# Shaping a minibinder for a bacterial sigma factor

The target is an RNA polymerase sigma factor from a Chloroflexota bacterium, or possibly one domain of it. Its binding site is mostly helical, with nonpolar side chains set among charged ones.

Target sequence: MNEIDLLSRARQGDRHAFEEVLRPVIQPAFRLALAMLGERGAAEDAVQEMALKGWRHRHRIRPELGTARPWFLAIVANECRMARRERWWSVLRFPEPAERAAQGRHDVATGIDLRRQIERLPYNDRLLIHLYFVLDLPASETAQVLGIRVGAVKSRLHRVTRRLRSELLAAEVTT

Starting binder, 80 residues: MTKEELKKLAEKAKENVNGDPETQDRIAKAAFRAFYPFWQSGSDEKLQNILAKLFLAFYLQEPPEEIEKTIKELEEYLKQ

Computed backbone of the complex, before any changes:
């Protein structure tokens, strides 16, 4: 069965076709959600909500594009954004004891620590890095997930990576 | 990623220090994907740093001498 045929049937409410369209997206969506949320349970919940919202809005599937991957990833990215807002409110009321643990780990990892620099990026920049480099999406699919133009993807990637390089070089000099 | 896969990455990177932008982008992605599991586990900080530098060197199209320097760091790491 070709992918366009499967997408058309999923759009029209064929539950088995929808599950076939969704299946290859589950692992990438979970990897993205885990990277953005940092907790397995929250990532599982985001993927589940992606599946539910994908089914609810299945009429928005565009079979002519040959894939629904960016469409589903846009849904899960929005779920991660919503879940992060809830974590933010929780941190405000009950500050994490991460200062003690982070202090020890930060002392050890003061040199080149791309992990920490990526974690400090604004949400959309972190999302961009994970979509393009971790999930290995083409720029066109990355653009669709983010709701921006392809040229904007490339220019934002350059700005973000230049910032990461600059921050890593500055940390290297001061250590 | 295995030691053999990292050796292949080093060889491909060495062949493409002056490569076209499309090939250099592919190498940057490969370096990031090699780096990512070590970042998640928090293991092997030296290799993480080398792979992070390789990623940045290729993605930002740094001068050939800077790219070659980072490749040599990777090659020396892989000798042990």
């Amino acid at each position: 069965m070709n992918e366009i045929d499967l997408l058309s049937r999923a759009r029209q409410g064929d539950r088995h076709a929808f599950e076939e369209v969704l299946r290859p997206v589950i692992q990438p969506a979970f990897r993205l959600a885990l990277a953005m949320l940092g907790e397995r349970g929250a990532a599982e919940d985001a993927v589940q909500e992606m599946a539910l919202k994908g089914w609810r809005h299945r009429h928005r599937i565009r079979p002519e594009l040959g894939t629904a991957r960016p469409w589903f990833l846009a849904i899960v990215a929005n779920e991660c954004r919503m879940a992060r807002r809830e974590r933010w409110w929780s941190v405000l009321r009950f500050p994490e004891p991460a200062e003690r643990a982070a202090q020890g780990r930060h002392d050890v990892a003061t040199g080149i620590d791309l992990r920490r620099q990526i974690e400090r990026l604004p949400y959309n920049d972190r999302l961009l890095i994970h979509l393009y480099f971790v999930l290995d999406l083409p720029a066109s699919e990355t653009a669709q997930v983010l709701g921006i133009r392809v040229g904007a993807v490339k220019s934002r990637l350059h700005r973000v990576t230049r910032r990461l390089r600059s921050e890593l070089l500055a940390a290297e000099v001061t250590t | 990623m295995t030691k053999e896969e990292l050796k292949k990455l080093a060889e491909k990177a060495k062949e493409n220090v002056n490569g076209d932008p499309e090939t250099q982008d592919r190498i940057a992605k490969a370096a990031f994907r090699a780096f990512y599991p070590f970042w998640q586990s928090g293991s092997d900080e030296k290799l993480q740093n080398i792979l992070a530098k390789l990623f940045l060197a290729f993605y930002l199209q740094e001068p050939p001498e800077e790219i070659e320097k980072t490749i040599k760091e990777l090659e020396e790491y892989l000798k042990q």

The binder rests its second and third helices against target residues that include Leu114, Phe133 and Arg165. Every structure and binding outcome here comes from computation, with nothing measured. Each candidate applies one or more swaps to the working design, the best binder so far, and is compared with it.

## 1. N49W

Problem: What does N49W, a much bulkier side chain on the binder's third helix, achieve?

Solution: Predicted binding is about the same, so Asn49 stays. Asparagine touches target Ile112, and tryptophan also reaches Leu168 and Glu172. Meanwhile binder Phe55 loses contact with target Leu114, which may offset the gain.

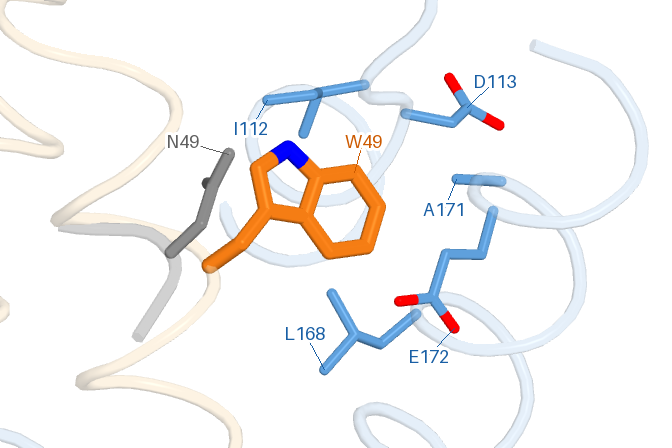
N49W is shown near target Ile112, Leu168 and Glu172, with the old side chain gray, the new one orange and the target's residues blue. Here and below, any dashes link polar atoms that lie close in one sampled model; only those that persist from model to model count as bonds in the text.

## 2. D25Q

Problem: How does D25Q, which removes a charge from the second helix, fare?

Solution: It makes little difference to predicted binding and is dropped. Binder Asp25 hydrogen-bonds to target Tyr132, whereas glutamine finds no lasting partner, suggesting that this bond contributes little.

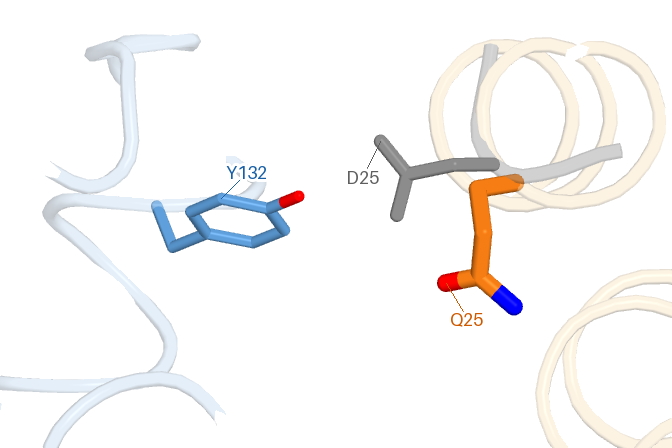
D25Q is shown with target Tyr132.

## 3. E45S and Y59L

Problem: What follows from pairing E45S with Y59L on the third helix?

Solution: Predicted binding is weaker, and neither swap is kept. Binder Glu45 only grazes the target, while Tyr59 lies against target Phe133, Leu157 and Thr161. The candidate cannot be placed reliably. Losing the aromatic ring is the likelier cause, though neither swap is tested alone.

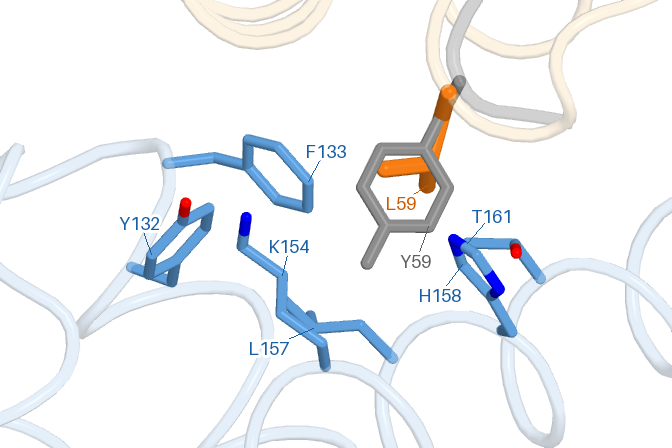
Y59L is shown among target Phe133, Leu157 and Thr161.

## 4. Y36F, L56I and L60K

Problem: How does the binder respond to Y36F on the second helix with L56I and L60K on the third?

Solution: Predicted binding becomes far weaker, so the working design stands. Binder Tyr36 ordinarily meets target His130 and Val134, Leu56 meets Arg165, and Leu60 meets Thr161, Arg162 and Arg165. A lysine beside two arginines may be repelled, but there is no dependable model of the new contacts.

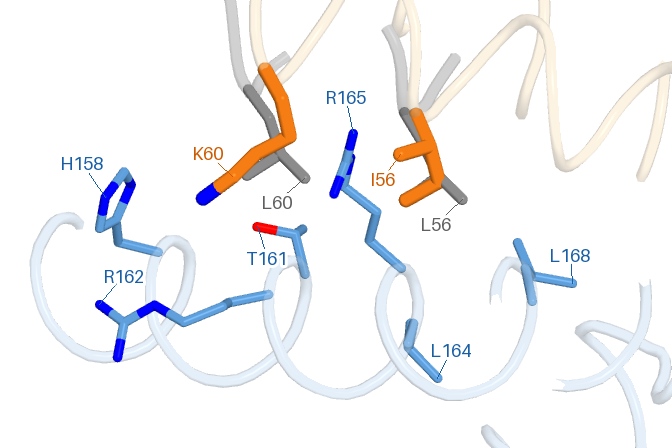
L60K and L56I are shown near target Thr161, Arg162 and Arg165.

## 5. N49I, Y59D and E62Y

Problem: What happens when N49I and Y59D on the third helix join E62Y in the following loop?

Solution: The candidate is predicted to bind far more weakly and is discarded. Its position on the target is uncertain. It puts a charge where binder Tyr59 covered nonpolar surface, removes Glu62's salt bridge to target Arg165, and alters the residue touching target Ile112. Any of these could contribute.

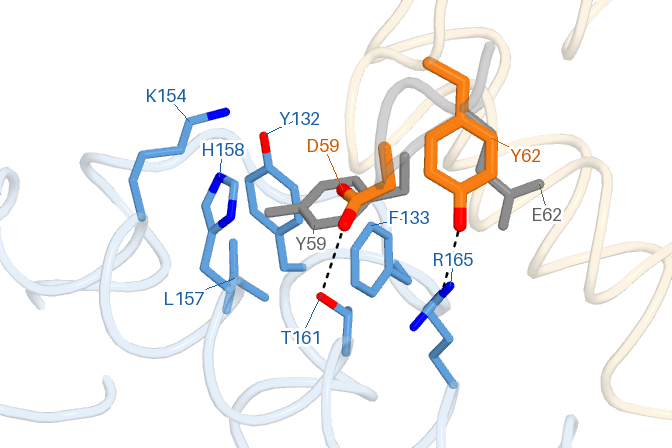
Y59D and E62Y are shown with target Phe133, Leu157 and Arg165.

## 6. F32Y, E45Q and P64A

Problem: What comes of F32Y, E45Q and P64A, on the second, third and fourth helices respectively?

Solution: Predicted binding is stronger, and all three swaps enter the working design. Binder Tyr32 keeps phenylalanine's contacts with target Ile129, Phe133 and Val134 but gives up Ile118, which binder Phe35 picks up. Gln45 only brushes the target, and position 64 has no steady contact before or after. A subtle repacking may explain the gain, but no single swap can claim it.

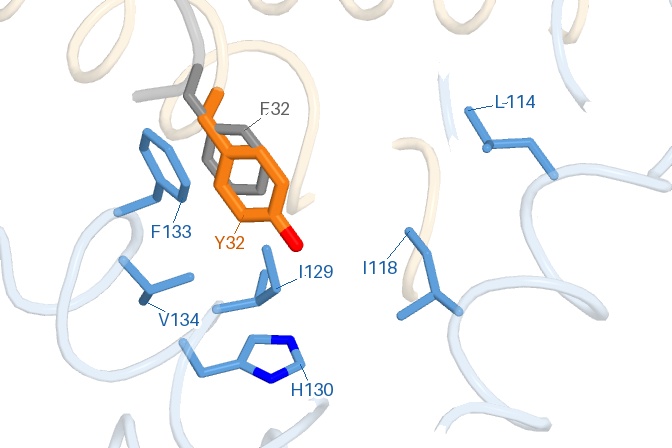
F32Y is shown beside target Ile129, His130, Phe133 and Val134.

## 7. Y32S, Y36F and L60I

Problem: Where do three interface swaps, Y32S, Y36F and L60I, leave the binder?

Solution: They leave predicted binding far weaker, and none is adopted. No trustworthy arrangement emerges. Serine is probably too small to replace binder Tyr32 against target Ile129, Phe133 and Val134, although the other swaps may share the blame.

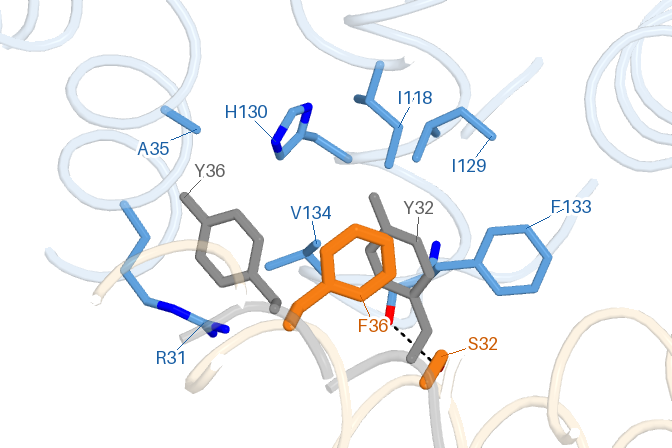
Y36F and Y32S are shown with target Ile129, His130, Phe133 and Val134.

## 8. F35L and F55H

Problem: What if F35L and F55H replace one phenylalanine on each contacting helix?

Solution: Far weaker binding is predicted, so both phenylalanines stay. Binder Phe35 rests on target Leu114 and Ile118, while leucine scarcely reaches Leu114. His55 retains Phe55's contact with target Phe133 but loses Thr161. Together, the smaller side chains seem to fill the interface less well.

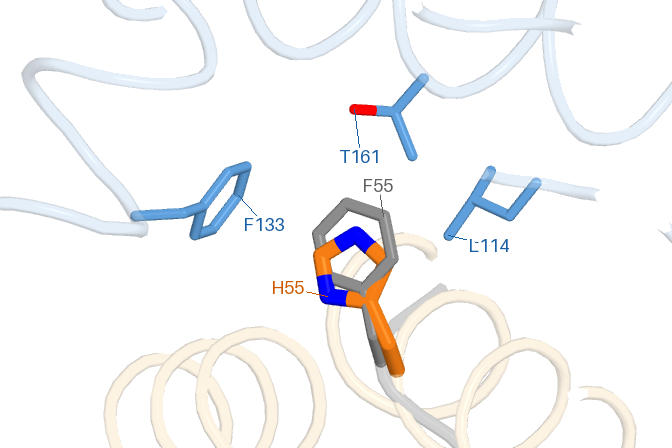
F55H is shown near target Leu114, Phe133 and Thr161.

## 9. F55W

Problem: What does F55W do by itself on the third helix?

Solution: It strengthens predicted binding and is carried forward. Binder Trp55 keeps the contacts with target Phe133 and Thr161 and adds Ile129 and Leu164. The larger ring system probably buries nonpolar surface that phenylalanine cannot reach.

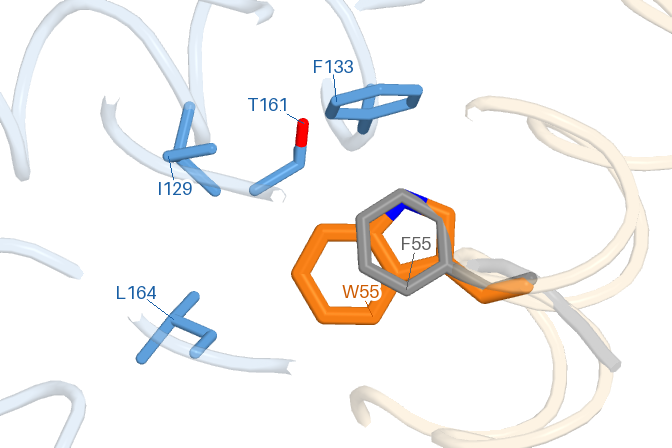
F55W is shown among target Ile129, Phe133, Thr161 and Leu164.

## 10. K29M and W55Q

Problem: How do K29M on the second helix and W55Q on the third perform together?

Solution: Modelled binding is far weaker, and the pair is rejected. Methionine cannot make binder Lys29's salt bridge to target Asp136, and glutamine lacks the broad nonpolar face of Trp55. Either loss could matter, and the new complex is too uncertain to inspect.

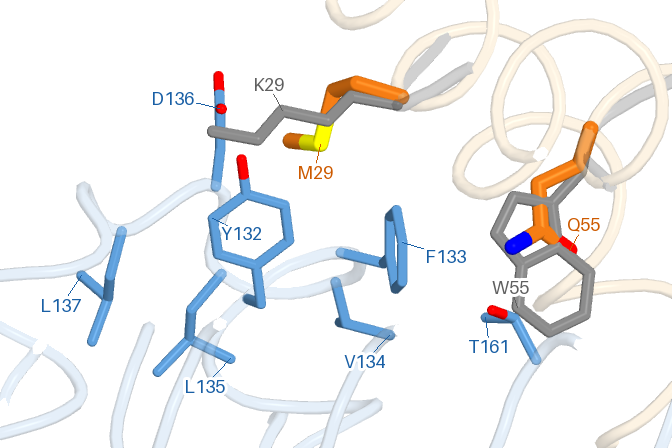
K29M and W55Q are laid onto the earlier design's pose, near target Phe133, Asp136 and Thr161.

## 11. K29D, Y32F and R33L

Problem: What is the effect of K29D, Y32F and R33L, all on the second helix?

Solution: Predicted binding ends up far weaker, leaving the working design unchanged. Aspartate replaces the lysine paired with target Asp136, so repulsion is plausible. The swaps also remove the groups through which binder Tyr32 hydrogen-bonds to target His130, and Arg33 to the backbone of target Val134. With no reliable placement, these explanations remain inferences.

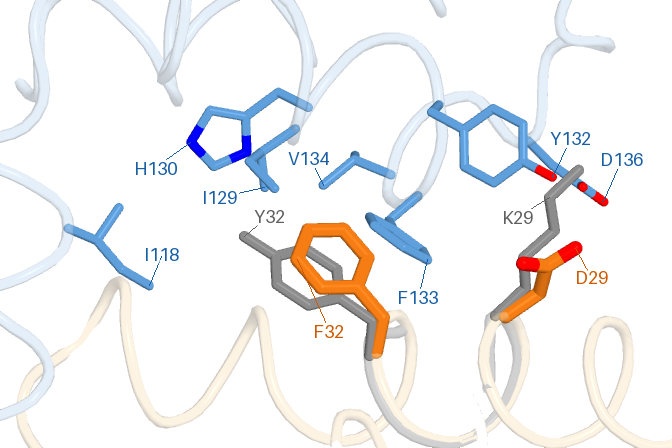
Y32F and K29D are overlaid on the earlier design's pose, beside target His130, Phe133 and Asp136.

## 12. Y32Q

Problem: How does Y32Q, exchanging a ring for a flexible amide, turn out?

Solution: This swap alone makes predicted binding far weaker, so Tyr32 remains. Glutamine still touches target Phe133 but loses Ile129, Val134 and the hydrogen bond to His130. Binder Trp55 also parts from target Leu164. This position appears to need a ring's broad packing surface.

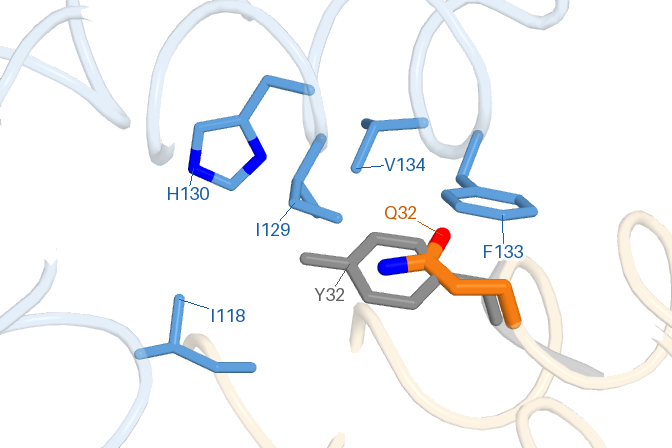
Y32Q is shown with target Ile129, His130, Phe133 and Val134.

## 13. A52L

Problem: What does the extra bulk of A52L bring to the third helix?

Solution: Predicted binding is essentially level, and Ala52 is retained. Alanine touches target Leu114, and leucine adds Arg115 and Ile118. Other contacts form too, but binder Phe35 loses both Leu114 and Ile118, so the gains and losses may cancel.

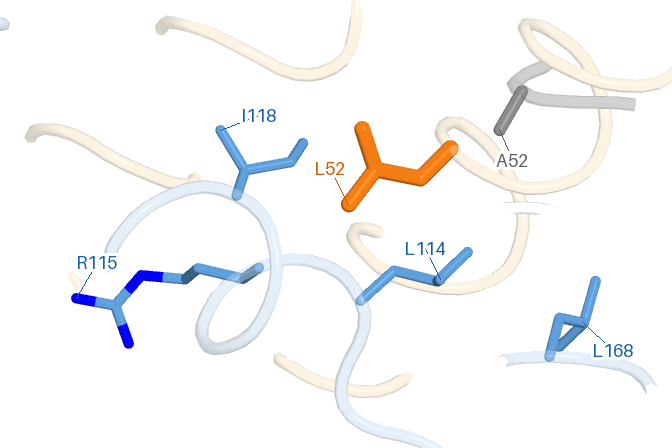
A52L is shown near target Leu114, Arg115 and Ile118.

## 14. Y36F and L56Q

Problem: What results when Y36F removes a hydroxyl and L56Q adds an amide?

Solution: Stronger binding is predicted, and both swaps join the working design. Binder Phe36 keeps tyrosine's contacts with target Ala35, His130 and Val134. Gln56 stays against target Thr161 and Arg165 but loses Leu164, so the local contacts do not explain the gain. It may arise nearby, where binder Arg33 trades its closeness to the like-charged target Arg31 for a salt bridge with Asp136, and the backbone of binder Lys53 hydrogen-bonds to target Arg165.

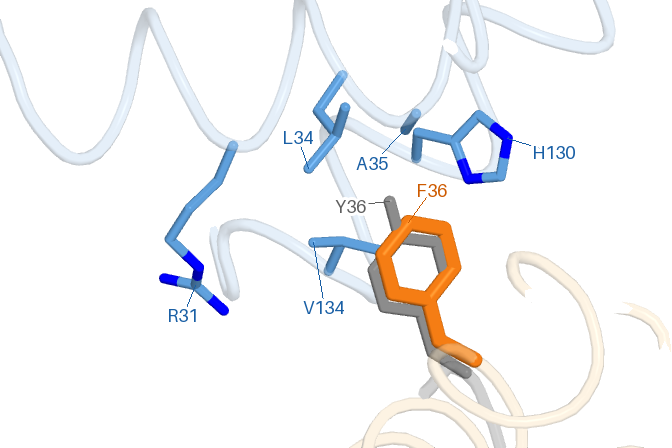
Y36F is shown beside target Ala35, His130 and Val134.

## 15. R33Q

Problem: How does R33Q, which neutralizes a second-helix charge, compare?

Solution: Predicted binding hardly moves, so Arg33 stays. Glutamine gives up the salt bridge to target Asp136 but hydrogen-bonds to target Arg31 and the backbone of Phe133 and Val134, apparently an even exchange.

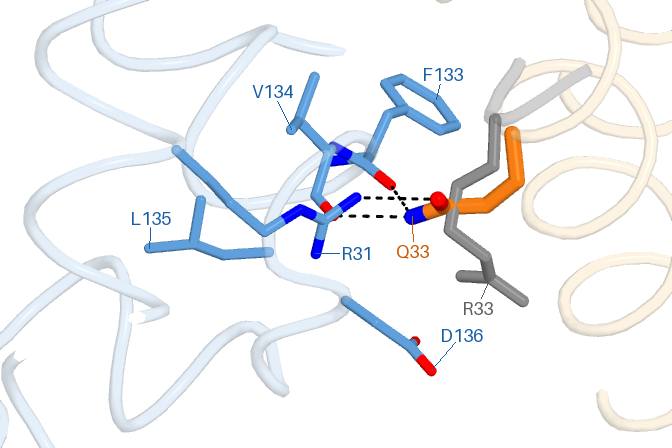
R33Q is shown with target Arg31, Phe133, Val134 and Asp136.

## What this target wants

The best design overall carries F32Y, Y36F, E45Q, F55W, L56Q and P64A. Its predicted binding is far stronger than the starting binder's, and its interface is modelled with confidence.

Final sequence: MTKEELKKLAEKAKENVNGDPETQDRIAKAAYRAFFPFWQSGSDQKLQNILAKLWQAFYLQEPAEEIEKTIKELEEYLKQ

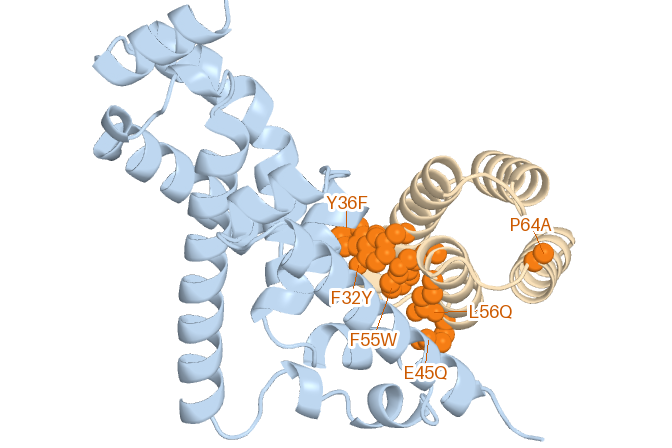
The final complex is shown with the target pale blue, the binder pale orange and the side chains that differ from the start as orange spheres.

The predictions favor a cluster of binder aromatics around target Phe133: a ring at position 32, tryptophan at 55 and probably tyrosine at 59. Single swaps support the first two. Evidence from combined swaps is consistent with keeping Phe35 against target Leu114 and Ile118, Leu60 against Thr161 and its neighboring arginines, and Phe36 together with Gln56.

Around this core, the models appear to prefer complementary charges, with binder Lys29 facing target Asp136 and binder Glu62 facing target Arg162 and Arg165. Binder positions 25, 33, 49 and 52 tolerate the single swaps tried without benefiting from them. The predictions argue against replacing core rings with small or polar side chains, against placing like charges beside target Asp136 or the arginines, and against assuming that added bulk helps when a neighbor loses contact in return.